The target was a YtoQ family protein.

Target sequence: MWTSIRRFASSATPQRQWTVYLSGEIHSPWRAELAEAVSHLPVTLTGPNDDHALSDDAGAMIYGAVPTRPHWDSLGARLNGLRTTTNLKEADLVVVKFGEKYRQWNAAFEAGYASALNIPIITIHPPNLSHMLKEVNAHATMAVDSVEKVAAALDYTINGTEPAAPKDWTPSEDIWGKGNPNPGGK

Starting nanobody (VHH), numbered sequentially along the chain: EVQLVESGGGVVQPGGSLRLSCAASGFRVSDENMYWYRQAAGIERELIASISTDGDIYYVDSVKGRFTISRDNSENTMYLQMNSLRAEDTGLYYCTALLSDPDSRGRNPFKLYWGQGTLVTVSS

A model of the two together, with the target as the first chain:
Amino acid sequence: MWTSIRRFASSATPQRQWTVYLSGEIHSPWRAELAEAVSHLPVTLTGPNDDHALSDDAGAMIYGAVPTRPHWDSLGARLNGLRTTTNLKEADLVVVKFGEKYRQWNAAFEAGYASALNIPIITIHPPNLSHMLKEVNAHATMAVDSVEKVAAALDYTINGTEPAAPKDWTPSEDIWGKGNPNPGGK
Amino acid sequence: EVQLVESGGGVVQPGGSLRLSCAASGFRVSDENMYWYRQAAGIERELIASISTDGDIYYVDSVKGRFTISRDNSENTMYLQMNSLRAEDTGLYYCTALLSDPDSRGRNPFKLYWGQGTLVTVSS
């Protein structure tokens, strides 16, 4: 019986690859920033951003000529929806960035779908969007304002790496019935 | 096949200017998000400028107003015009692009592709 414990302790488990689906805003370099920030982690980034022109036209190319531009858009959206659904189901984590210039509706839809699939969600947005995103964030594991915080969360989750404490951080004790030693944002 | 080849680095005095070029092959610079990174000795690489497919441009605060990112679709080349150079601008400058990584069917991963870098030295 102790032999089973010894054999268990001698095994090395290969580190599995985490699939992280990136959704949301396209007008900032956040996808590149996140790709760099997680480059040391066993993380594969995925998302619907292969080729905007090809993605928009895919349905029409398969069906051939279509009657109108809105019909064209609808066919592309349905096919991209199938592809997006497949990619979301394979994700370990969905990261959704909300910005001021991008159409937020598709990002919010993908967040809601990930939530329905019980896939963890981290949102990235500036604090001034918190009220507008409160229902989305209610379904998220975290809401952060930077890609570095996503990378820190992944490093902790995957490797157990303790996040670096902020400057002048006071370690928490059991704070039930005590004041917050690190007052700040909400 | 994807290639990113930087050029235009060199030694320059403080206050001087350099223009970096990034010749791309295997994709169109107009169709992809592209970035400049820099790495000073002993420091992690940092993104300093980007240009999106929609023409949105980003700069970090330390280079804003001094550096200009642009691209020339006919030459399939991205540029970084660096003016008012300072000693802290010294480092290895990388051209990068965020591209789909062709792989097995049903998957669409993307990753950041890197050039080899071009050295910029700002010294008196």

All structures here were computed, and every binding outcome was inferred from them rather than measured.

## Step 1: position 98

Mutating L to Y at position 98, in the binder's CDR3, sent predicted affinity far below that of the starting design. The leucine had rested against target R31, whereas the tyrosine variant could not be placed on the target with confidence. A larger, more rigid ring may not have fitted the space available. The starting design remained the parent, the best design so far and the basis for the next mutation.

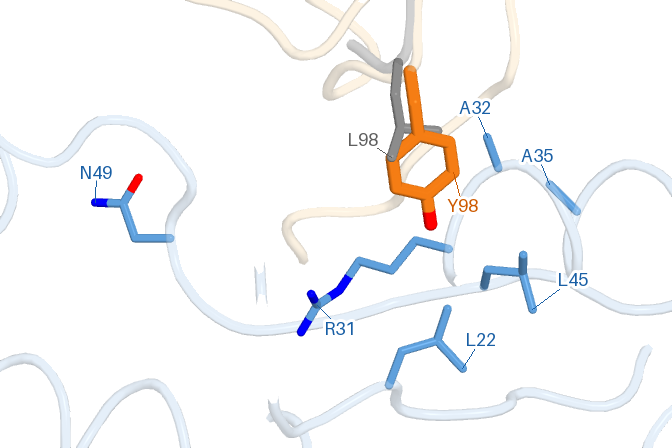
L to Y at position 98, with the old side chain gray, the new one orange and target residues, including R31, A32 and L45, blue. In every panel, a dashed line is a polar contact in that particular model; only those that persist from model to model count as bonds in the text.

## Step 2: positions 50 and 110

A variant with S to T at position 50 in CDR2 and F to V at position 110 in CDR3 ranked far lower than the parent. Binder S50 had only grazed target P29. F110 had packed against target L22, L45 and T46, and its backbone had hydrogen-bonded to that of L45. No reliable pose emerged for the variant. Valine may have been too short to cover this patch, but the two effects could not be separated, and neither mutation was kept.

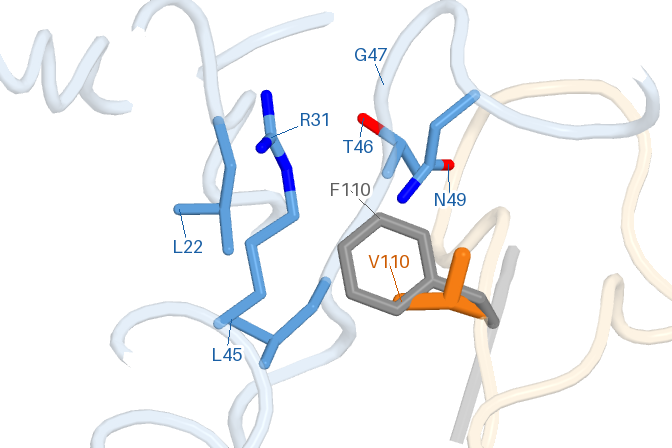
F to V at position 110, laid onto the parent's pose, with target L22, L45 and T46.

## Step 3: positions 100 and 110

With S to T at position 100 and F to M at position 110, both in CDR3, predicted affinity rose. Binder residue 100 only brushed target D50 before and after. M110 kept the backbone hydrogen bond to target L45 and the packing against L45 and T46, while touching R31 in place of L22. The backbone of binder G106 also gained a hydrogen bond to target R83.

Flexible, nonpolar methionine may have followed this surface better than a flat ring, although neither mutation was tested alone. Both were carried forward.

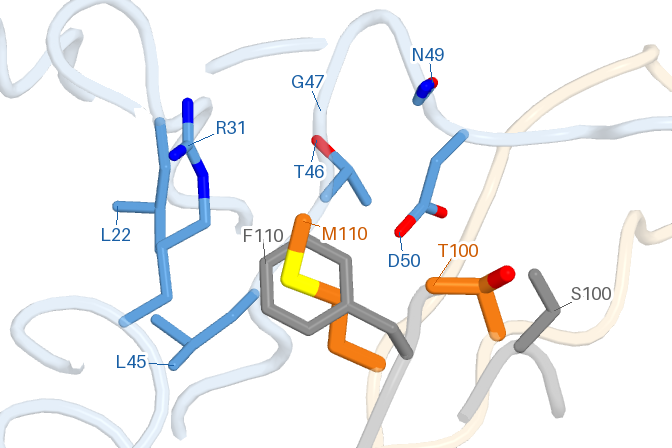
F to M at position 110 and S to T at position 100, with target R31, L45, T46 and D50.

## Step 4: position 105

The design carrying R to Y at position 105 in CDR3 underperformed the parent in silico. Arginine had formed a salt bridge with E90, on a target helix, while tyrosine found no lasting contact. Binder M110 also lost its packing against target L45. A neutral ring probably could not make up for the lost charge pairing, and R105 stayed.

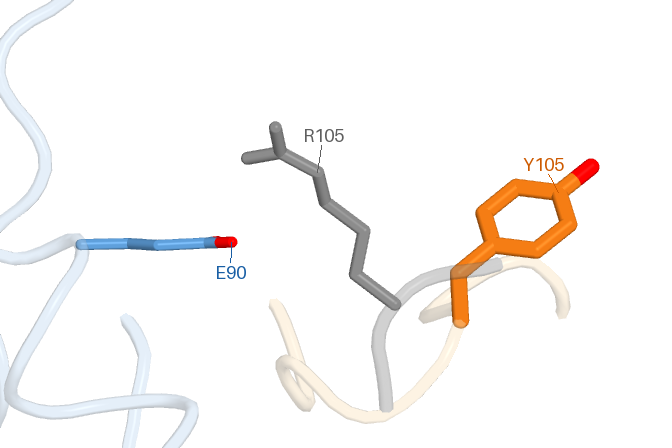
R to Y at position 105, with target E90.

## Step 5: position 56

Changing D to S at position 56 in CDR2 left predicted affinity about the same. The aspartate's hydrogen bond to target H27 gave way to simple packing against that residue. Elsewhere, binder R107 gained a salt bridge with target E90, and binder G106 lost its bond to target R83. Either these shifts offset one another or the bond to H27 contributed little. The parent was retained.

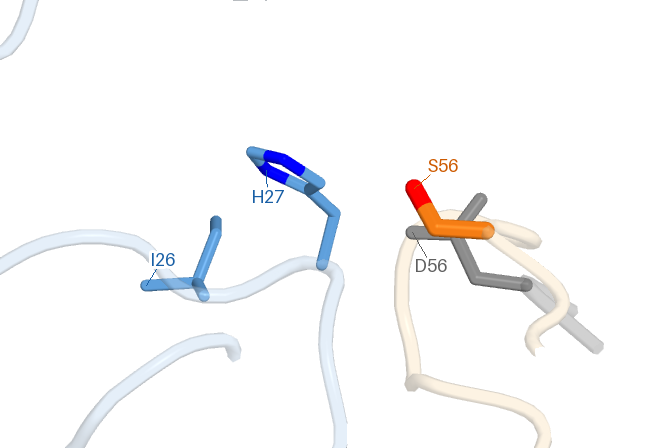
D to S at position 56, with target I26 and H27.

## Step 6: position 107

Predicted affinity fell with R to I at position 107 in CDR3. Arginine had hydrogen-bonded to target T19 and lain against N87. Isoleucine instead packed against target T46 and E90, and the bond from binder G106 to target R83 disappeared. A purely nonpolar side chain probably suited these threonines and the glutamate poorly, since it could offer them no hydrogen bond. The mutation was dropped.

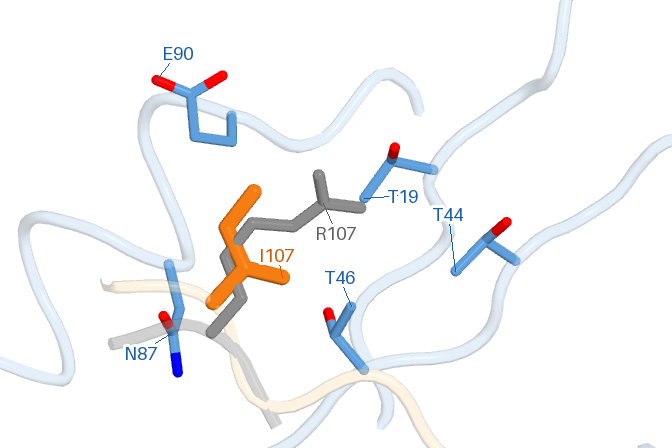
R to I at position 107, with target T19, T46, N87 and E90.

## Step 7: position 35

The mutation Y to I at position 35 in CDR1 gave a design that ranked about level with the parent. Tyrosine had covered target P29 and A32, whereas isoleucine hardly reached A32. However, binder S50 now packed against target P29, and binder L98 and L112 against target A32. These neighbors may have compensated for the missing ring. With no clear gain, Y35 stayed.

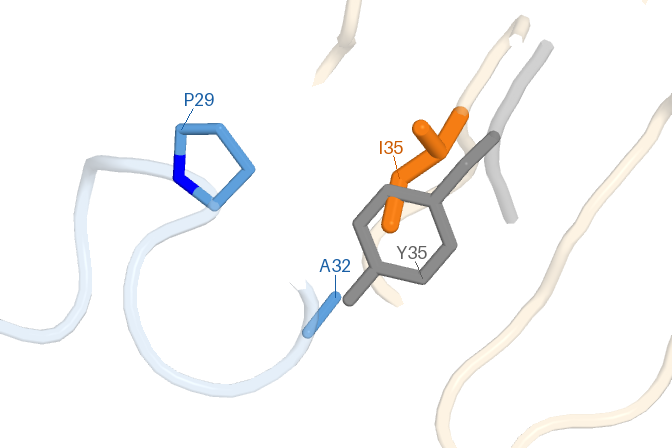
Y to I at position 35, with target P29 and A32.

## Step 8: position 52

A variant with S to F at position 52 in CDR2 outperformed the parent in silico. Serine had made no persistent contact, but phenylalanine reached H27 and S28 in a target loop. Binder D54 gained packing and a hydrogen bond with H27, while binder D56 exchanged its hydrogen bond to H27 for a salt bridge with target K101.

Binder Y37 lost its packing against target E36, and binder G106 its bond to target R83. The ring plausibly filled unused space beside the loop, outweighing those losses. This design became the parent.

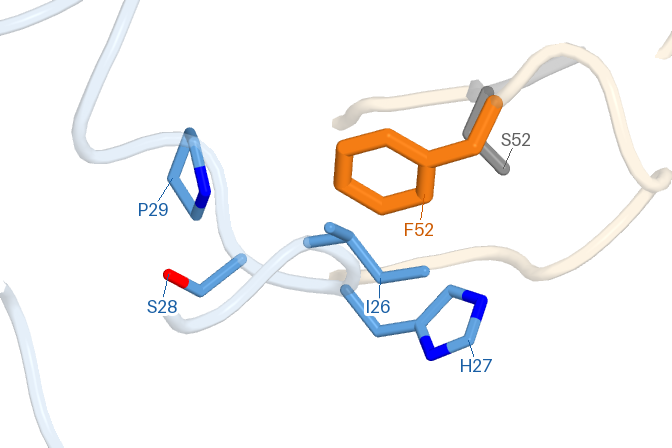
S to F at position 52, with target I26, H27, S28 and P29.

## Step 9: positions 52 and 107

Combining F to M at position 52 with R to G at position 107 gave lower predicted affinity. Methionine still touched target H27 and S28 and added P29, though binder D56 lost its packing against H27. Glycine made a backbone hydrogen bond to target N87 but gave up arginine's bond to T19 and its packing against T46 and E90. Losing the ring, loosening CDR3, or both could have been responsible. Neither mutation was kept.

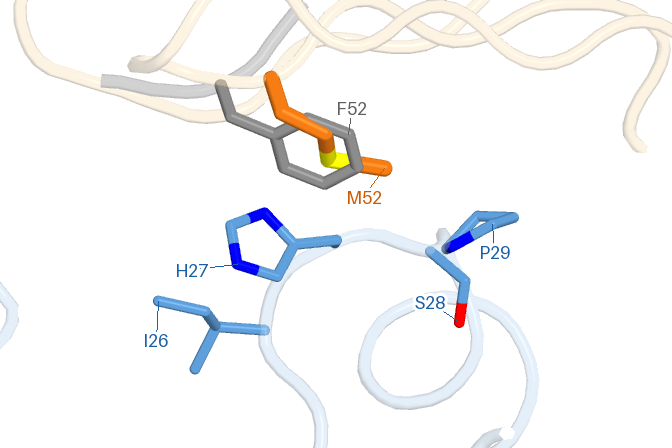
F to M at position 52, with target H27, S28 and P29.

## Step 10: position 106

After G to D at position 106 in CDR3, predicted affinity fell sharply. Neither residue held a steady contact with the target. Binder R107 lost its hydrogen bond to target T19, but binder Y37 regained packing against target E36, and binder E32 no longer sat close to the like-charged target D50.

These contacts did not explain so large a fall. The loop may have needed a backbone shape that glycine adopts easily, or may have tolerated a negative charge poorly. G106 was retained.

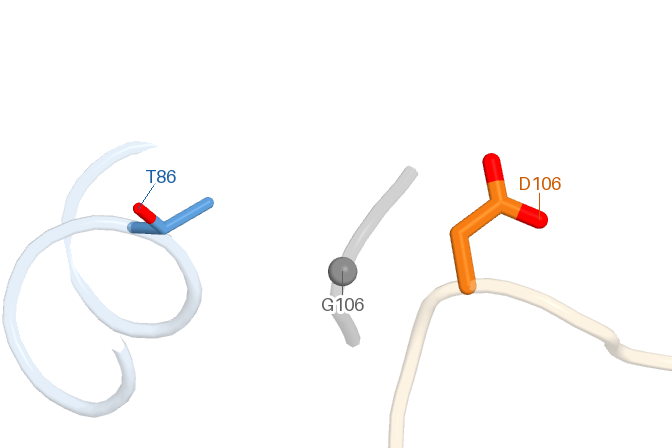
G to D at position 106, with target T86.

## Step 11: positions 50 and 58

Two CDR2 mutations, S to R at position 50 and Y to W at position 58, together ranked far below the parent. Both original residues had faced target P29, the serine lightly and the tyrosine closely. The variant had no dependable pose. Enlarging both side chains may have crowded the proline, though either alone might have been enough. The pair was discarded.

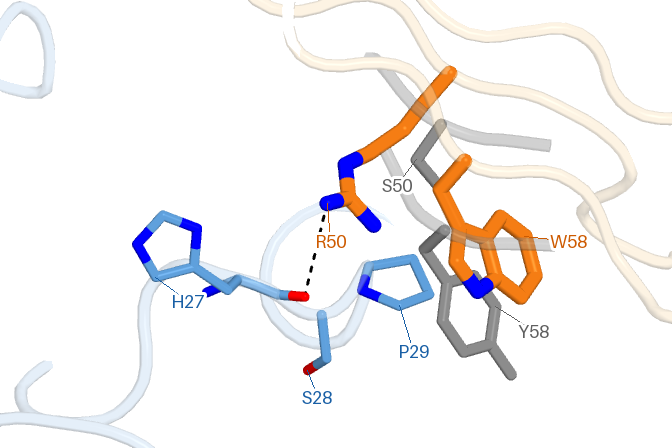
S to R at position 50 and Y to W at position 58, with target H27, S28 and P29.

## Step 12: position 112

With L to S at position 112 in CDR3, the design underperformed in silico by a wide margin. Leucine had only skimmed A32, A35 and E36 on a target helix, yet the serine variant could not be confidently positioned. Such light contacts hardly accounted for the result. Leucine may also have supported the shape of CDR3 through nonpolar packing that serine could not supply. L112 stayed.

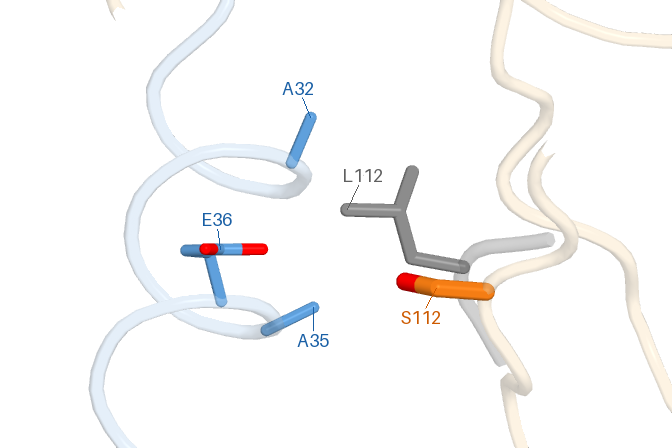
L to S at position 112, with target A32, A35 and E36.

## Step 13: position 110

Predicted affinity was lower for M to L at position 110. Leucine preserved the backbone hydrogen bond and packing with target L45 but touched N49 instead of T46. Binder D54 also lost packing against target H27, while binder Y37 regained it against target E36. Since leucine and methionine are similar in size and both nonpolar, shape probably mattered, with the unbranched chain fitting better along the target strand. M110 was kept.

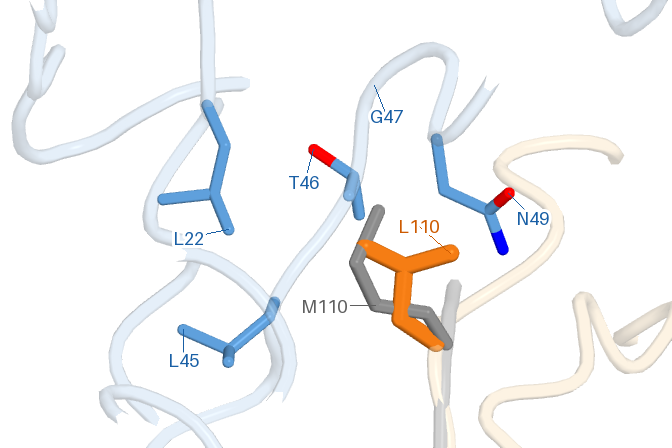
M to L at position 110, with target L45, T46 and N49.

## Step 14: positions 54 and 112

Pairing D to N at position 54 with L to G at position 112 made predicted affinity fall steeply. Binder D54 had packed against and hydrogen-bonded to target H27, and L112 had lightly touched the target helix. No trustworthy pose remained. The result echoed step 12, making the loss of leucine a plausible cause, although a contribution from N54 could not be excluded. The parent was unchanged.

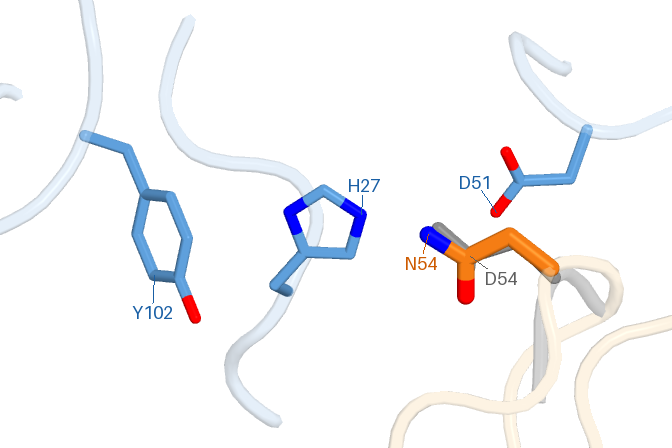
D to N at position 54, with target H27, D51 and Y102.

## Step 15: positions 56 and 107

The variant with D to T at position 56 and R to Q at position 107 roughly matched the parent in silico. Threonine stayed against target H27 but lost the salt bridge with K101. Glutamine replaced arginine's contacts at target T19, T46 and E90 with a hydrogen bond to E90.

Alongside steps 6 and 9, this suggested that a long polar side chain at binder position 107 mattered more than a positive charge or the particular bond to T19. Neither mutation was carried forward.

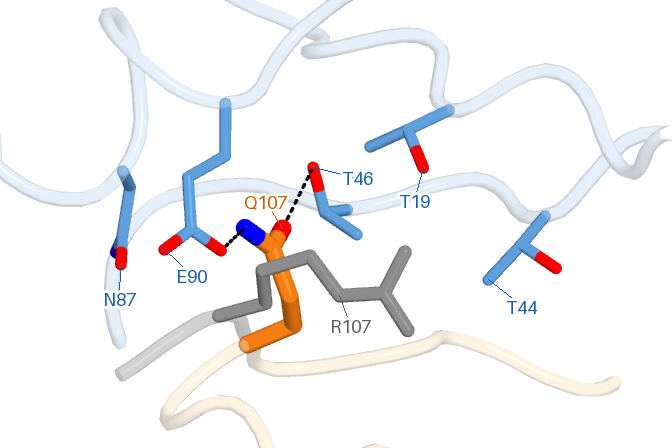
R to Q at position 107, with target T19, T46 and E90.

## Step 16: position 109

Mutating P to V at position 109 in CDR3 gave higher predicted affinity. Proline had only grazed target T44, L45 and T46, whereas valine packed against T44. The backbone of binder N108 gained hydrogen bonds to target N87 and the backbone of G47, and binder M110 reached target L22. In CDR2, D54 lost packing against target H27, and D56 lost its salt bridge with target K101.

Proline restricts the backbone while valine favors extended shapes, so CDR3 may have aligned better with the target strand. The mutation was kept.

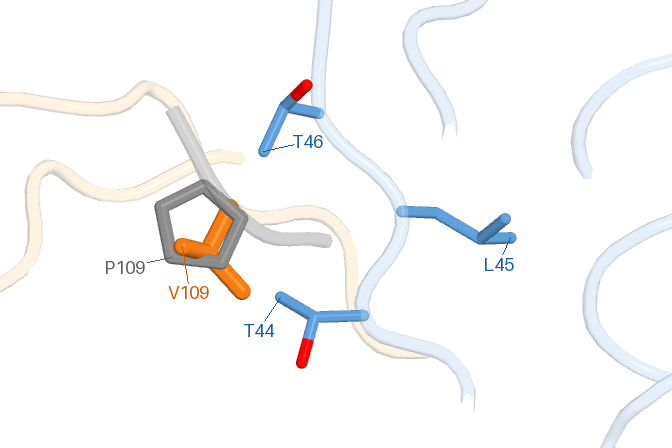
P to V at position 109, with target T44, L45 and T46.

## The resulting design

The best design came from step 16 and ranked far higher than the start. It carried S to F at position 52, S to T at position 100, P to V at position 109 and F to M at position 110.

Final sequence: EVQLVESGGGVVQPGGSLRLSCAASGFRVSDENMYWYRQAAGIERELIASIFTDGDIYYVDSVKGRFTISRDNSENTMYLQMNSLRAEDTGLYYCTALLTDPDSRGRNVMKLYWGQGTLVTVSS

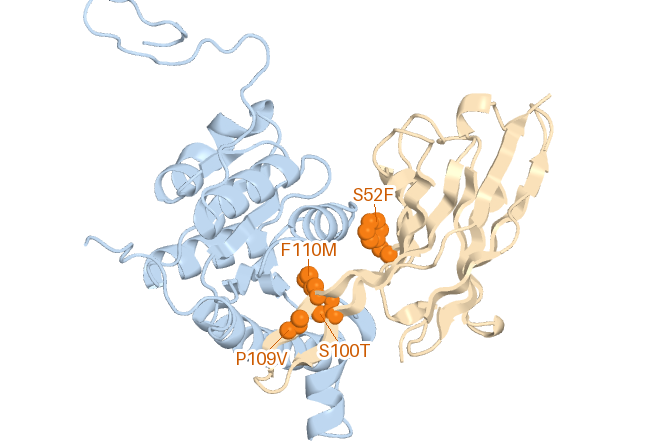
The whole final complex, with the target pale blue, the binder pale orange and side chains that differ from the start as orange spheres.

## What the predictions favored

The predictions favored a CDR3 whose backbone paired with target L45 and G47, with valine at binder position 109 and flexible, nonpolar methionine at 110. Nearby, they favored arginine at 105 opposite target E90, glycine at 106 and a long polar side chain at 107.

On the target loop from H27 to P29, phenylalanine was preferred to serine at binder position 52, alongside contacts from binder D54 and Y58. Binder positions 35 and 56 tolerated the replacements tried. Against the adjoining target helix, leucine was favored at binder positions 98 and 112. Framework residues Y37, R45 and W114 met target E36, with R45 forming a salt bridge, but were never varied.

The single mutations to avoid, by these predictions, were tyrosine at 98 or 105, aspartate at 106, isoleucine at 107, leucine at 110 and serine at 112. Enlarging positions 50 and 58 together was also strongly disfavored.